Engineer: The target is the cation tolerance protein CutA. Its site spans helices and neighbouring loops, and the binder is a nanobody, with both chains numbered sequentially.

Target sequence: MADHLLVYITTQNEAEALRIGRAVVESRLAACANVLPAIRSVYWWDGRVVEDGEALLLLKTRAGVLEPLIQAVRELHSYSVPCVTAFPIVGGNPDYLKWVTEETTGGMNSGPGAPPPGAGGS

Starting nanobody: EVQLVESGGGLVQPGRSLTLSCAASGFTIDTYIMGWYRQAPGKQRELVAAILASYARYADSVKGRFTISRDNAKNSIYLQMNSLRPEDTALYYCAAREITTTGSKDYWGQGTQVTVSS

Backbone model:
Amino acid sequence: MADHLLVYITTQNEAEALRIGRAVVESRLAACANVLPAIRSVYWWDGRVVEDGEALLLLKTRAGVLEPLIQAVRELHSYSVPCVTAFPIVGGNPDYLKWVTEETTGGMNSGPGAPPPGAGGS
Amino acid sequence: EVQLVESGGGLVQPGRSLTLSCAASGFTIDTYIMGWYRQAPGKQRELVAAILASYARYADSVKGRFTISRDNAKNSIYLQMNSLRPEDTALYYCAAREITTTGSKDYWGQGTQVTVSS
């Protein structure tokens, strides 16, 4: 099984893709999020082939957090049955893949990002 | 009006347990990053635990001893604190982070005191 995954998510619009992407990156469920702001989707709905505009959210993450990532996306997503599918990353730049692992593991005291800022400095 | 109300703090002996609760009102917690922070006298406020959906993360100093959980039906989060130590003494805050299309907004409770001493 691949250690790293590309997660493919379609959303109603770019704003939703950015909102979901920020939440899952801040929570260390994904190392990074890429958003394509406009895609054309063609699919069967209610007995017809329909065409819509959507946005695409791509996440790089580690396999160990896939299940909680899917659950977070389902809770954040406006669709009742959102497209959230994972693809194995079969290889790549080892320094980049190591970074993906690091940003989706470890405690909050050891890395950049994620927790709300503390009260404090002016 | 958004409110976060902590409860469950108190004075306990080392090695004992406490459960903190945070009841949220004015919003539903299910799409927020929820967390517990603490501030000891003379120290900076630090993150203790955070949760989004079912995914929890912990500060290294509490990992294995503390557990954050959420109950969406009660619109509440909890912090189960086991094997308490004197260095866990602090004012504990509940916090909520709303991720919006343009950034984030944070909300804070008033805090509940936990004191661990013999």
């Amino acid at each position: 099984m691949a250690d790293h995954l590309l997660v493919y998510i379609t959303t109603q619009n770019e704003a939703e893709a950015l909102r979901i992407g920020r939440a899952v990156v801040e929570s260390r469920l994904a190392a990074c999020a890429n958003v394509l702001p406009a895609i054309r989707s063609v699919y069967w709905w209610d007995g017809r082939v329909v065409e819509d505009g959507e946005a695409l959210l791509l996440l790089k993450t580690r396999a160990g957090v896939l299940e909680p990532l899917i659950q977070a996306v389902r809770e954040l997503h406006s669709y009742s049955v959102p497209c959230v599918t994972a693809f194995p990353i079969v290889g790549g730049n080892p320094d980049y893949l190591k970074w993906v692992t690091e940003e989706t593991t470890g405690g909050m005291n050891s890395g950049p990002g994620a927790p709300p800022p503390g009260a404090g400095g002016s | 009006e958004v409110q976060l109300v902590e409860s469950g703090g108190g004075l306990v002996q080392p090695g004992r347990s406490l459960t903190l609760s945070c009841a949220a009102s004015g919003f539903t917690i299910d799409t927020y990053i929820m967390g517990w922070y603490r501030q000891a006298p003379g120290k900076q406020r630090e993150l203790v635990a955070a949760i989004l959906a079912s995914y929890a993360r912990y500060a290294d100093s509490v990992k294995g001893r503390f557990t954050i959980s959420r109950d969406n039906a009660k619109n509440s989060i909890y912090l189960q604190m086991n094997s308490l130590r004197p260095e866990d003494t602090a004012l504990y805050y509940c916090a909520a982070r709303e991720i919006t299309t343009t950034g984030s907004k944070d909300y804070w409770g008033q805090g509940t005191q936990v004191t661990v001493s013999s």

Analyst: The structures and binding effects are computed rather than measured, so they may be mistaken.

Engineer: What does L to Y at position 52, in CDR2, do in the first round?

Analyst: Predicted binding is weaker. The leucine rests against the target's A23, S27 and A72, a helical patch that may be too tight for tyrosine. The variant has no reliable placement, so its contacts are unknown.

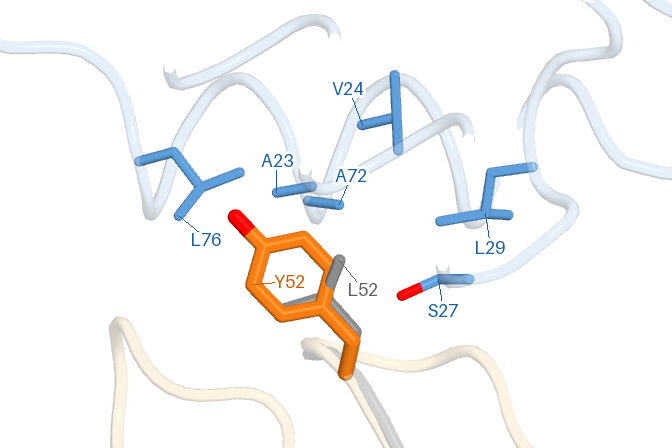
L to Y at position 52, overlaid on the earlier pose, with the old side chain gray, the new one orange and target residues including A23, S27 and A72 blue. These views use one predicted model apiece and draw its polar contacts as dashes; some don't hold up in repeat predictions, and the text doesn't count them.

Engineer: And L to T at position 52?

Analyst: Computed binding goes down, again without a dependable pose. Threonine is shorter and more polar, so it probably covers that patch less well. The leucine stays.

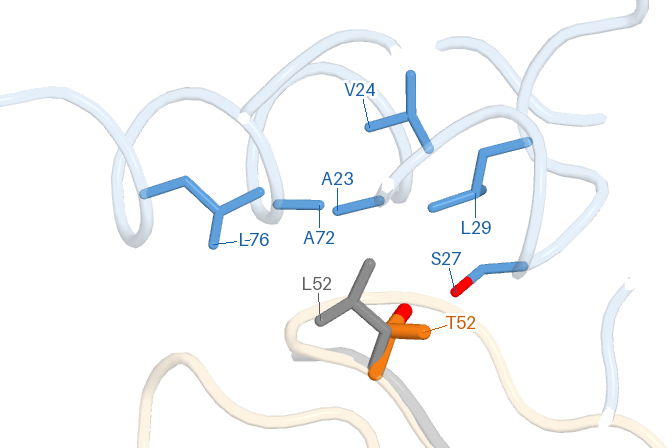
L to T at position 52, overlaid on the earlier pose beside target A23, S27 and A72.

Engineer: How does D to S at position 30, in CDR1, fare?

Analyst: Predicted binding is stronger, and S30 enters the working design. Both side chains only graze the target's E75, but removing a negative charge may ease repulsion. Elsewhere, binder R70 gains a salt bridge to that glutamate, binder R57 a hydrogen bond to target S110, and binder D106 packing against target P112.

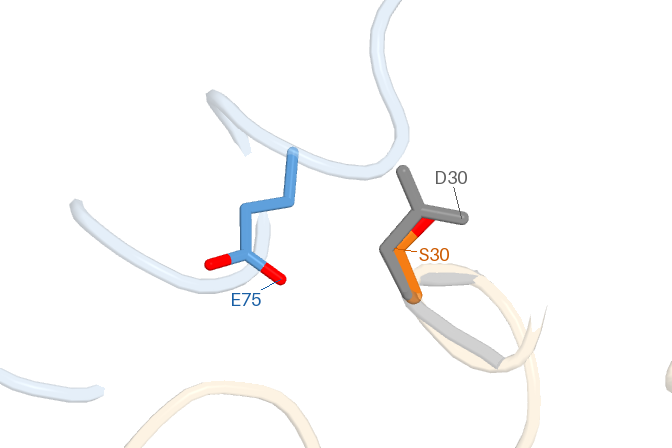
D to S at position 30, with target E75.

Engineer: What follows from Y to G at position 55, in CDR2?

Analyst: Computed binding goes down sharply. The tyrosine lies against the target's L29, V65 and P68. Glycine has no side chain to cover this nonpolar surface, a likely cause, though the variant cannot be placed with confidence.

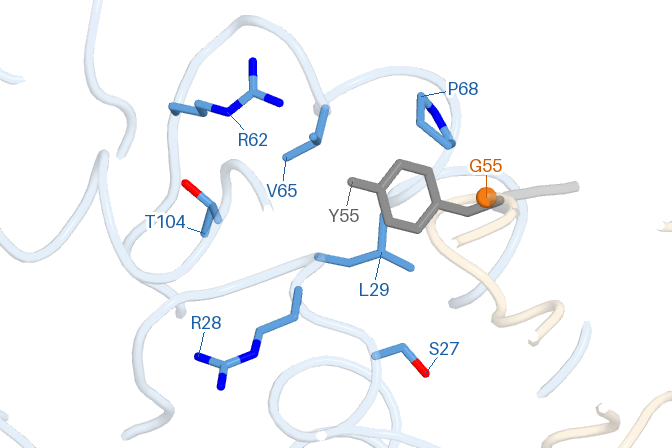
Y to G at position 55, overlaid on the earlier pose near target L29, V65 and P68.

Engineer: The next round is T to D at position 101, in CDR3. What happens?

Analyst: Computed binding goes up substantially, and D101 joins S30 in the working design. The threonine packed against the target's A15. Aspartate also reaches target L18 and makes a backbone hydrogen bond with target R22, while binder G103 loses its own bond to that arginine. The negative charge may suit the target's nearby R19 and R22, although no salt bridge appears.

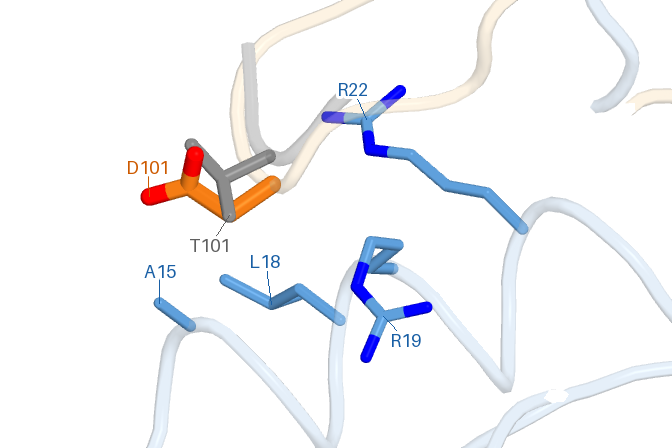
T to D at position 101, with target A15, L18, R19 and R22.

Engineer: What about R to E at position 57, in CDR2?

Analyst: Predicted binding is far weaker. Despite their like charges, the arginine packs against the target's R28, as well as its M108, and hydrogen-bonds to its S110 and G107 backbone. Glutamate only skims this region. Binder Y55 also loses target V65, while binder I99 gains target E26. The arginine's contacts seem to outweigh any repulsion.

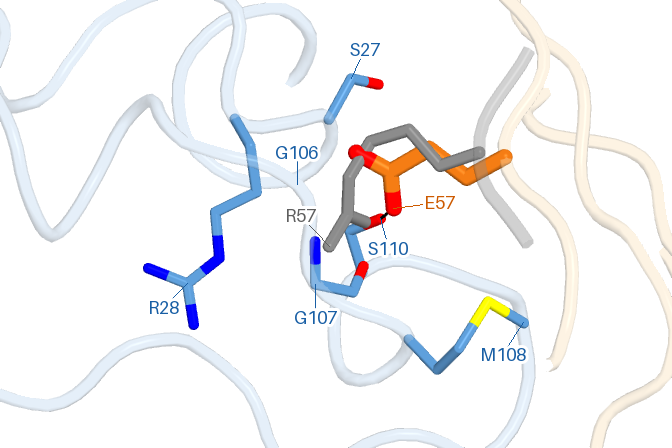
R to E at position 57, with target R28, G107, M108 and S110.

Engineer: How does D to F at position 101 compare with the working design?

Analyst: Its computed binding goes down. Phenylalanine keeps the packing against target A15 and L18 and the backbone bond with target R22, though binder W108 loses contact with target P112. With the local contacts preserved, the missing charge is a plausible cause.

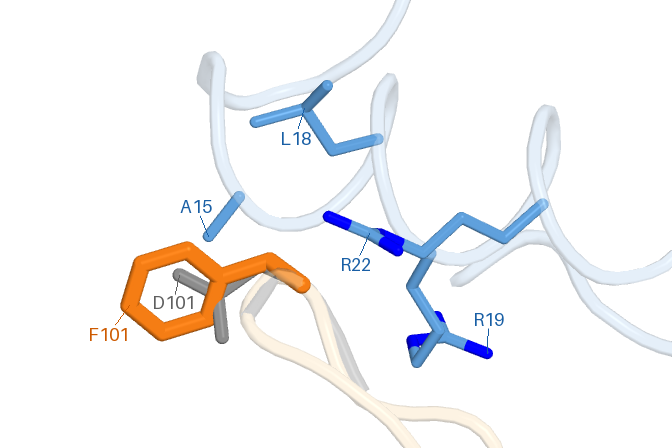
D to F at position 101, with target A15, L18, R19 and R22.

Engineer: And D to Y at position 101?

Analyst: This replacement also gives weaker predicted binding. Tyrosine retains target A15 and the backbone bond with target R22 but loses target L18. New contacts from binder A53 to target Q71 and binder R57 to target G106 do not compensate. A small acidic residue seems to suit this spot, and D101 stays.

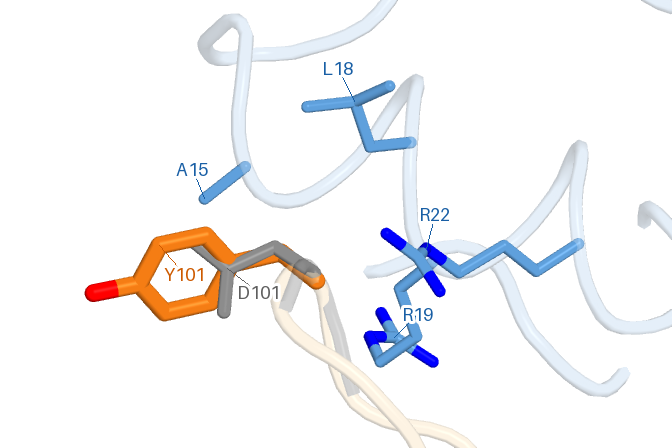
D to Y at position 101, with target A15, L18, R19 and R22.

Engineer: What does R to L at position 97, in CDR3, do?

Analyst: It sends computed binding down steeply. The arginine forms a salt bridge with the target's E26, hydrogen-bonds to the backbone of its G111 and A114, and packs against its G111 and P112. No trustworthy pose emerges for leucine, whose side chain cannot supply those polar links.

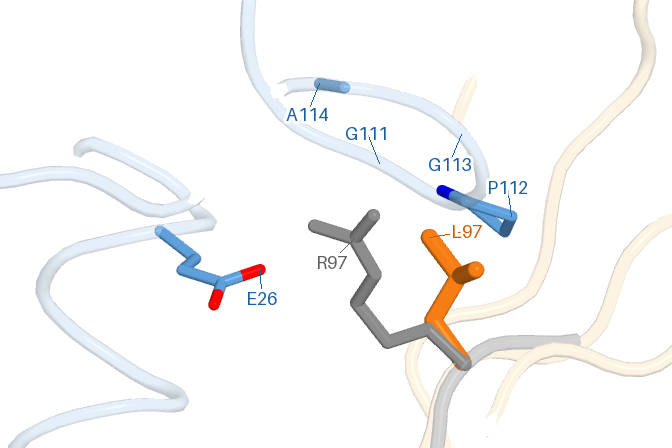
R to L at position 97, overlaid on the earlier pose by target E26 and G111 to A114.

Engineer: What comes of G to A at position 35, in CDR1?

Analyst: Predicted binding is essentially unchanged. The added methyl turns a glancing contact with the target's P112 into packing, apparently too little to matter. The working design keeps glycine.

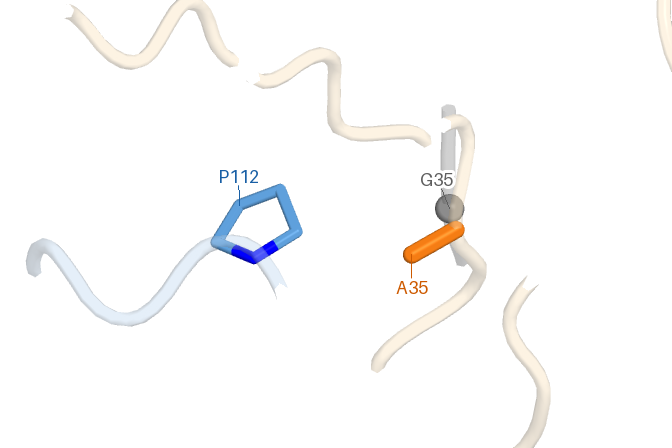
G to A at position 35, with target P112.

Engineer: And the round with D to A at position 106, in CDR3?

Analyst: Computed binding goes down. Aspartate sits against the target's P112 and hydrogen-bonds to its G113 backbone, whereas alanine makes no lasting contact. Binder Y37 and R57 lose their bonds to the backbone of target P112 and G107, respectively, and binder A95 leaves that proline. Binder I33 and S104 gain contacts with target E26, but the hold on the loop appears looser.

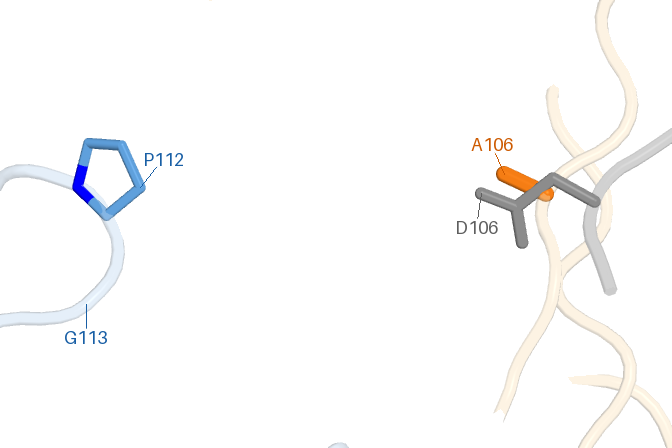
D to A at position 106, with target P112 and G113.

Engineer: How about L to F at position 52?

Analyst: Predicted binding is much weaker. Both residues touch the target's A23, S27, A72 and L76, so the local contacts do not explain it. Binder D101 loses target L18, hinting that the ring shifts the fit. Together with tyrosine and threonine, this suggests a preference for leucine's size and shape.

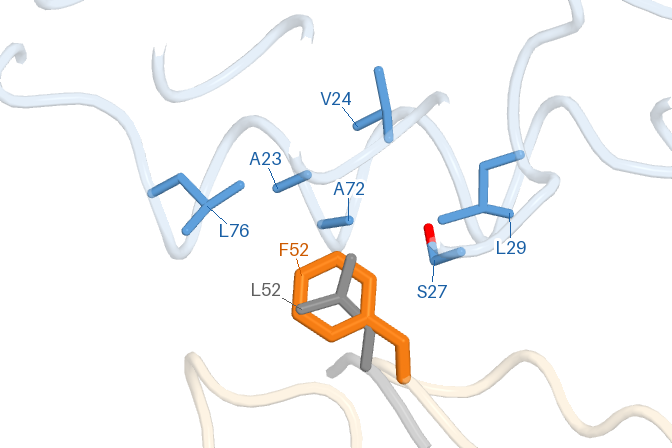
L to F at position 52, with target A23, S27, A72 and L76.

Engineer: What happens with R to Y at position 97?

Analyst: Computed binding goes down a long way. Tyrosine packs against the target's E26 and P112 to A114 and bonds to its G113 backbone, but the salt bridge and original hydrogen bonds are gone. Binder Y37 and A95 also lose target P112. As with leucine, a neutral side chain seems a poor substitute.

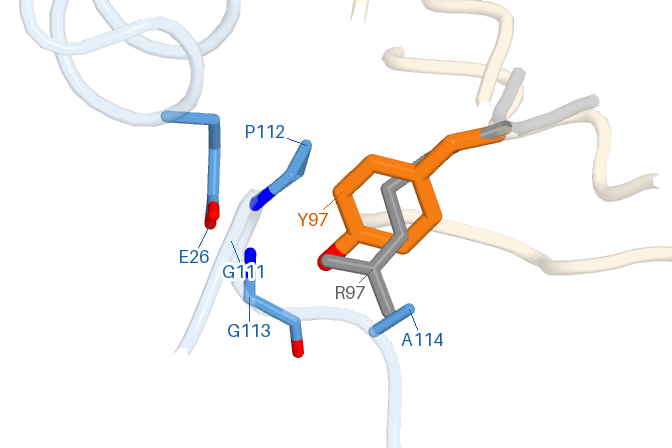
R to Y at position 97, with target E26 and G111 to A114.

Engineer: What is the effect of S to K at position 54, in CDR2?

Analyst: Predicted binding is weaker. Serine only brushes the target's P68 and Q71, and lysine just the latter, which explains little. The cost may be indirect, since binder Y37 loses its bond to target P112, binder A95 its packing there, and binder R97 its bond to target G111.

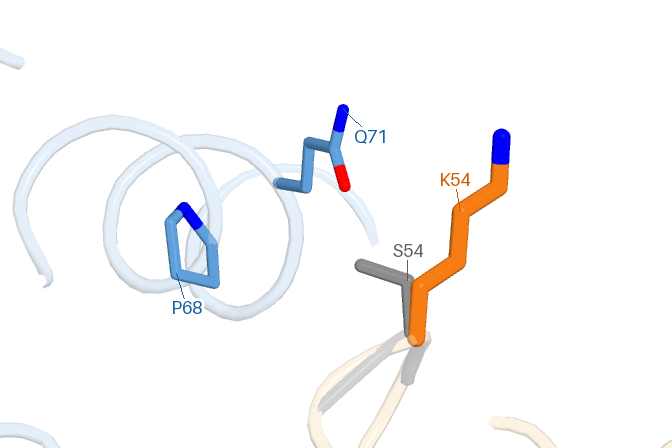
S to K at position 54, with target P68 and Q71.

Engineer: And I to F at position 99, in CDR3?

Analyst: That replacement brings computed binding down. Isoleucine lies against the target's R22 and A23. Phenylalanine adds target R19 and E26, and binder I33 also reaches that glutamate. The broader contact leaves the decline unexplained.

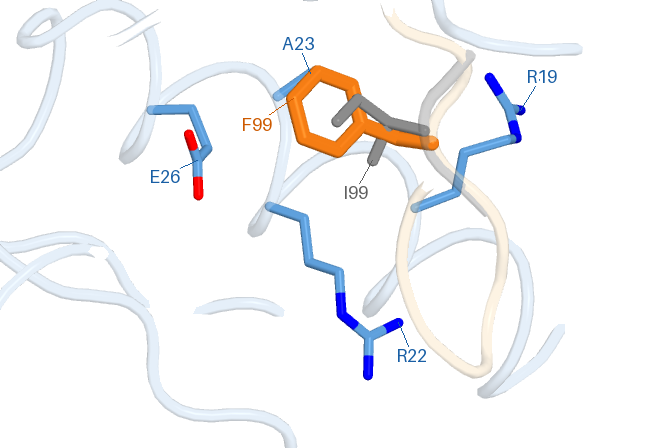
I to F at position 99, with target R19, R22, A23 and E26.

Engineer: How does T to V at position 31, in CDR1, turn out?

Analyst: Computed binding stays about level. Either residue packs against the target's L76, and binder A53 gains contact with target Q71. The two side chains have similar shapes, so the hydroxyl seems unimportant. The working design retains threonine.

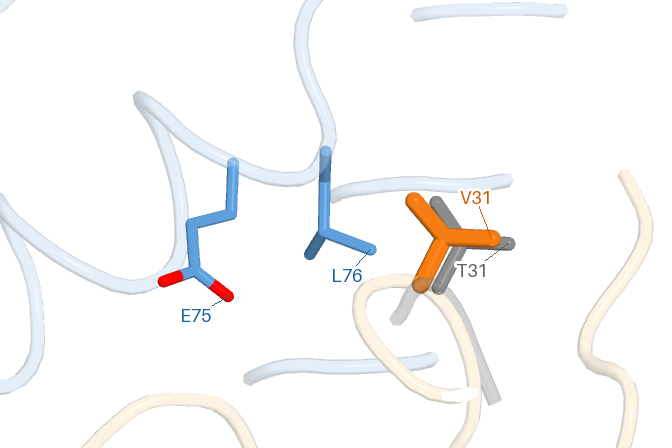
T to V at position 31, with target E75 and L76.

Engineer: What does the round with R to K at position 57 show?

Analyst: Weaker predicted binding. Lysine keeps the packing against the target's R28 and bonds to its G106 backbone, but gives up target G107, M108 and S110. Binder W108 also loses target G113. Positive charge alone seems insufficient without arginine's broad hydrogen-bonding tip.

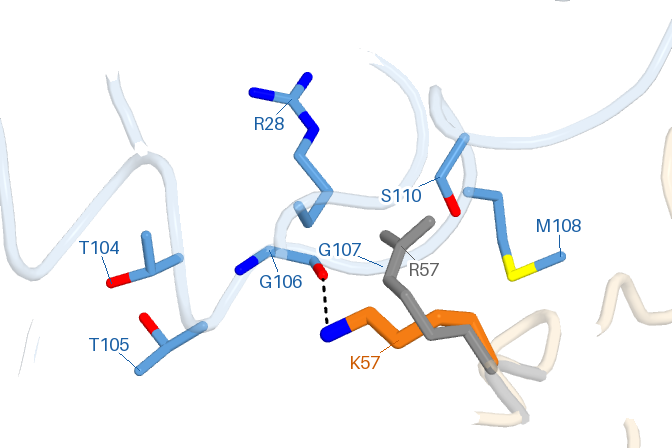
R to K at position 57, with target R28, G106, G107, M108 and S110.

Engineer: What about I to H at position 33, in CDR1?

Analyst: Computed binding goes down. Isoleucine only skirts the target's A23, E26, S27, G111 and P112. Histidine hydrogen-bonds to target E26 and packs against it and target S27. Binder R97 gains packing on that glutamate, but binder L52 loses target A72. Burying a polar ring or disturbing the leucine may cost more than the new bond returns.

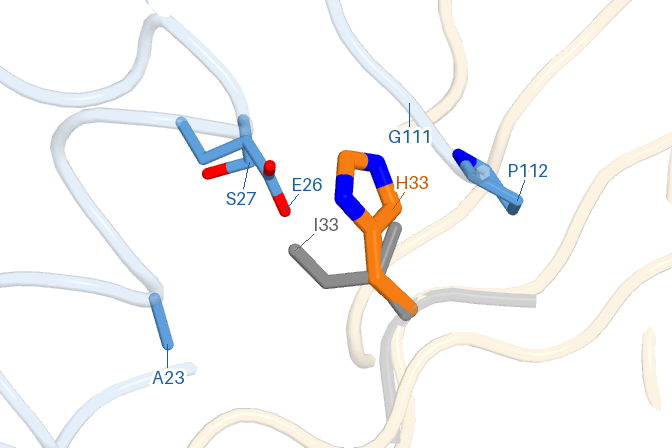
I to H at position 33, with target A23, E26, S27, G111 and P112.

Engineer: Which design is best overall?

Analyst: The one carrying D to S at position 30 and T to D at position 101. Its predicted binding is far stronger than the starting design's, with moderate confidence in the modelled interface.

Final sequence: EVQLVESGGGLVQPGRSLTLSCAASGFTISTYIMGWYRQAPGKQRELVAAILASYARYADSVKGRFTISRDNAKNSIYLQMNSLRPEDTALYYCAAREITDTGSKDYWGQGTQVTVSS

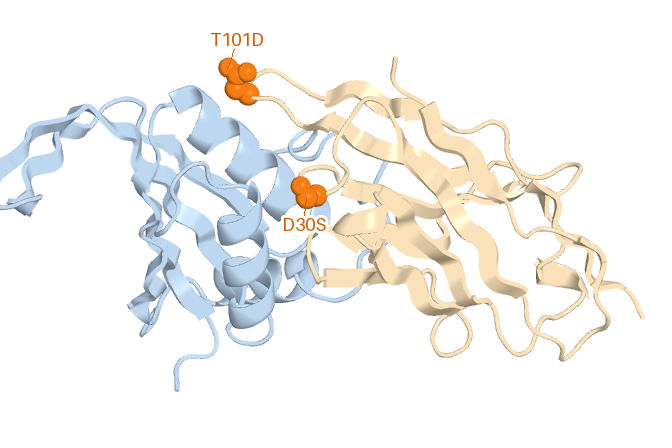
The final complex, with the target pale blue, the binder pale orange and the side chains of binder S30 and D101 as orange spheres.

Engineer: What does this target want from a binder?

Analyst: In CDR2, the predictions favor leucine at 52 against the target's helices, tyrosine at 55 over its L29, V65 and P68, and arginine at 57 reaching its loop from G107 to S110. In CDR3, they favor arginine at 97 for target E26, isoleucine at 99, aspartate at 101 near target R19 and R22, and aspartate at 106 for the target's G113 backbone. At binder position 30, near target E75, neutral serine is preferred to aspartate.

Binder positions 31 and 35 tolerate the conservative replacements tried. The predictions argue against aromatic rings at 52, 97, 99 and 101, shrinking 52, 55 or 106, replacing the arginines at 57 and 97, and placing lysine at 54 or histidine at 33. Extra contacts alone do not ensure stronger predicted binding.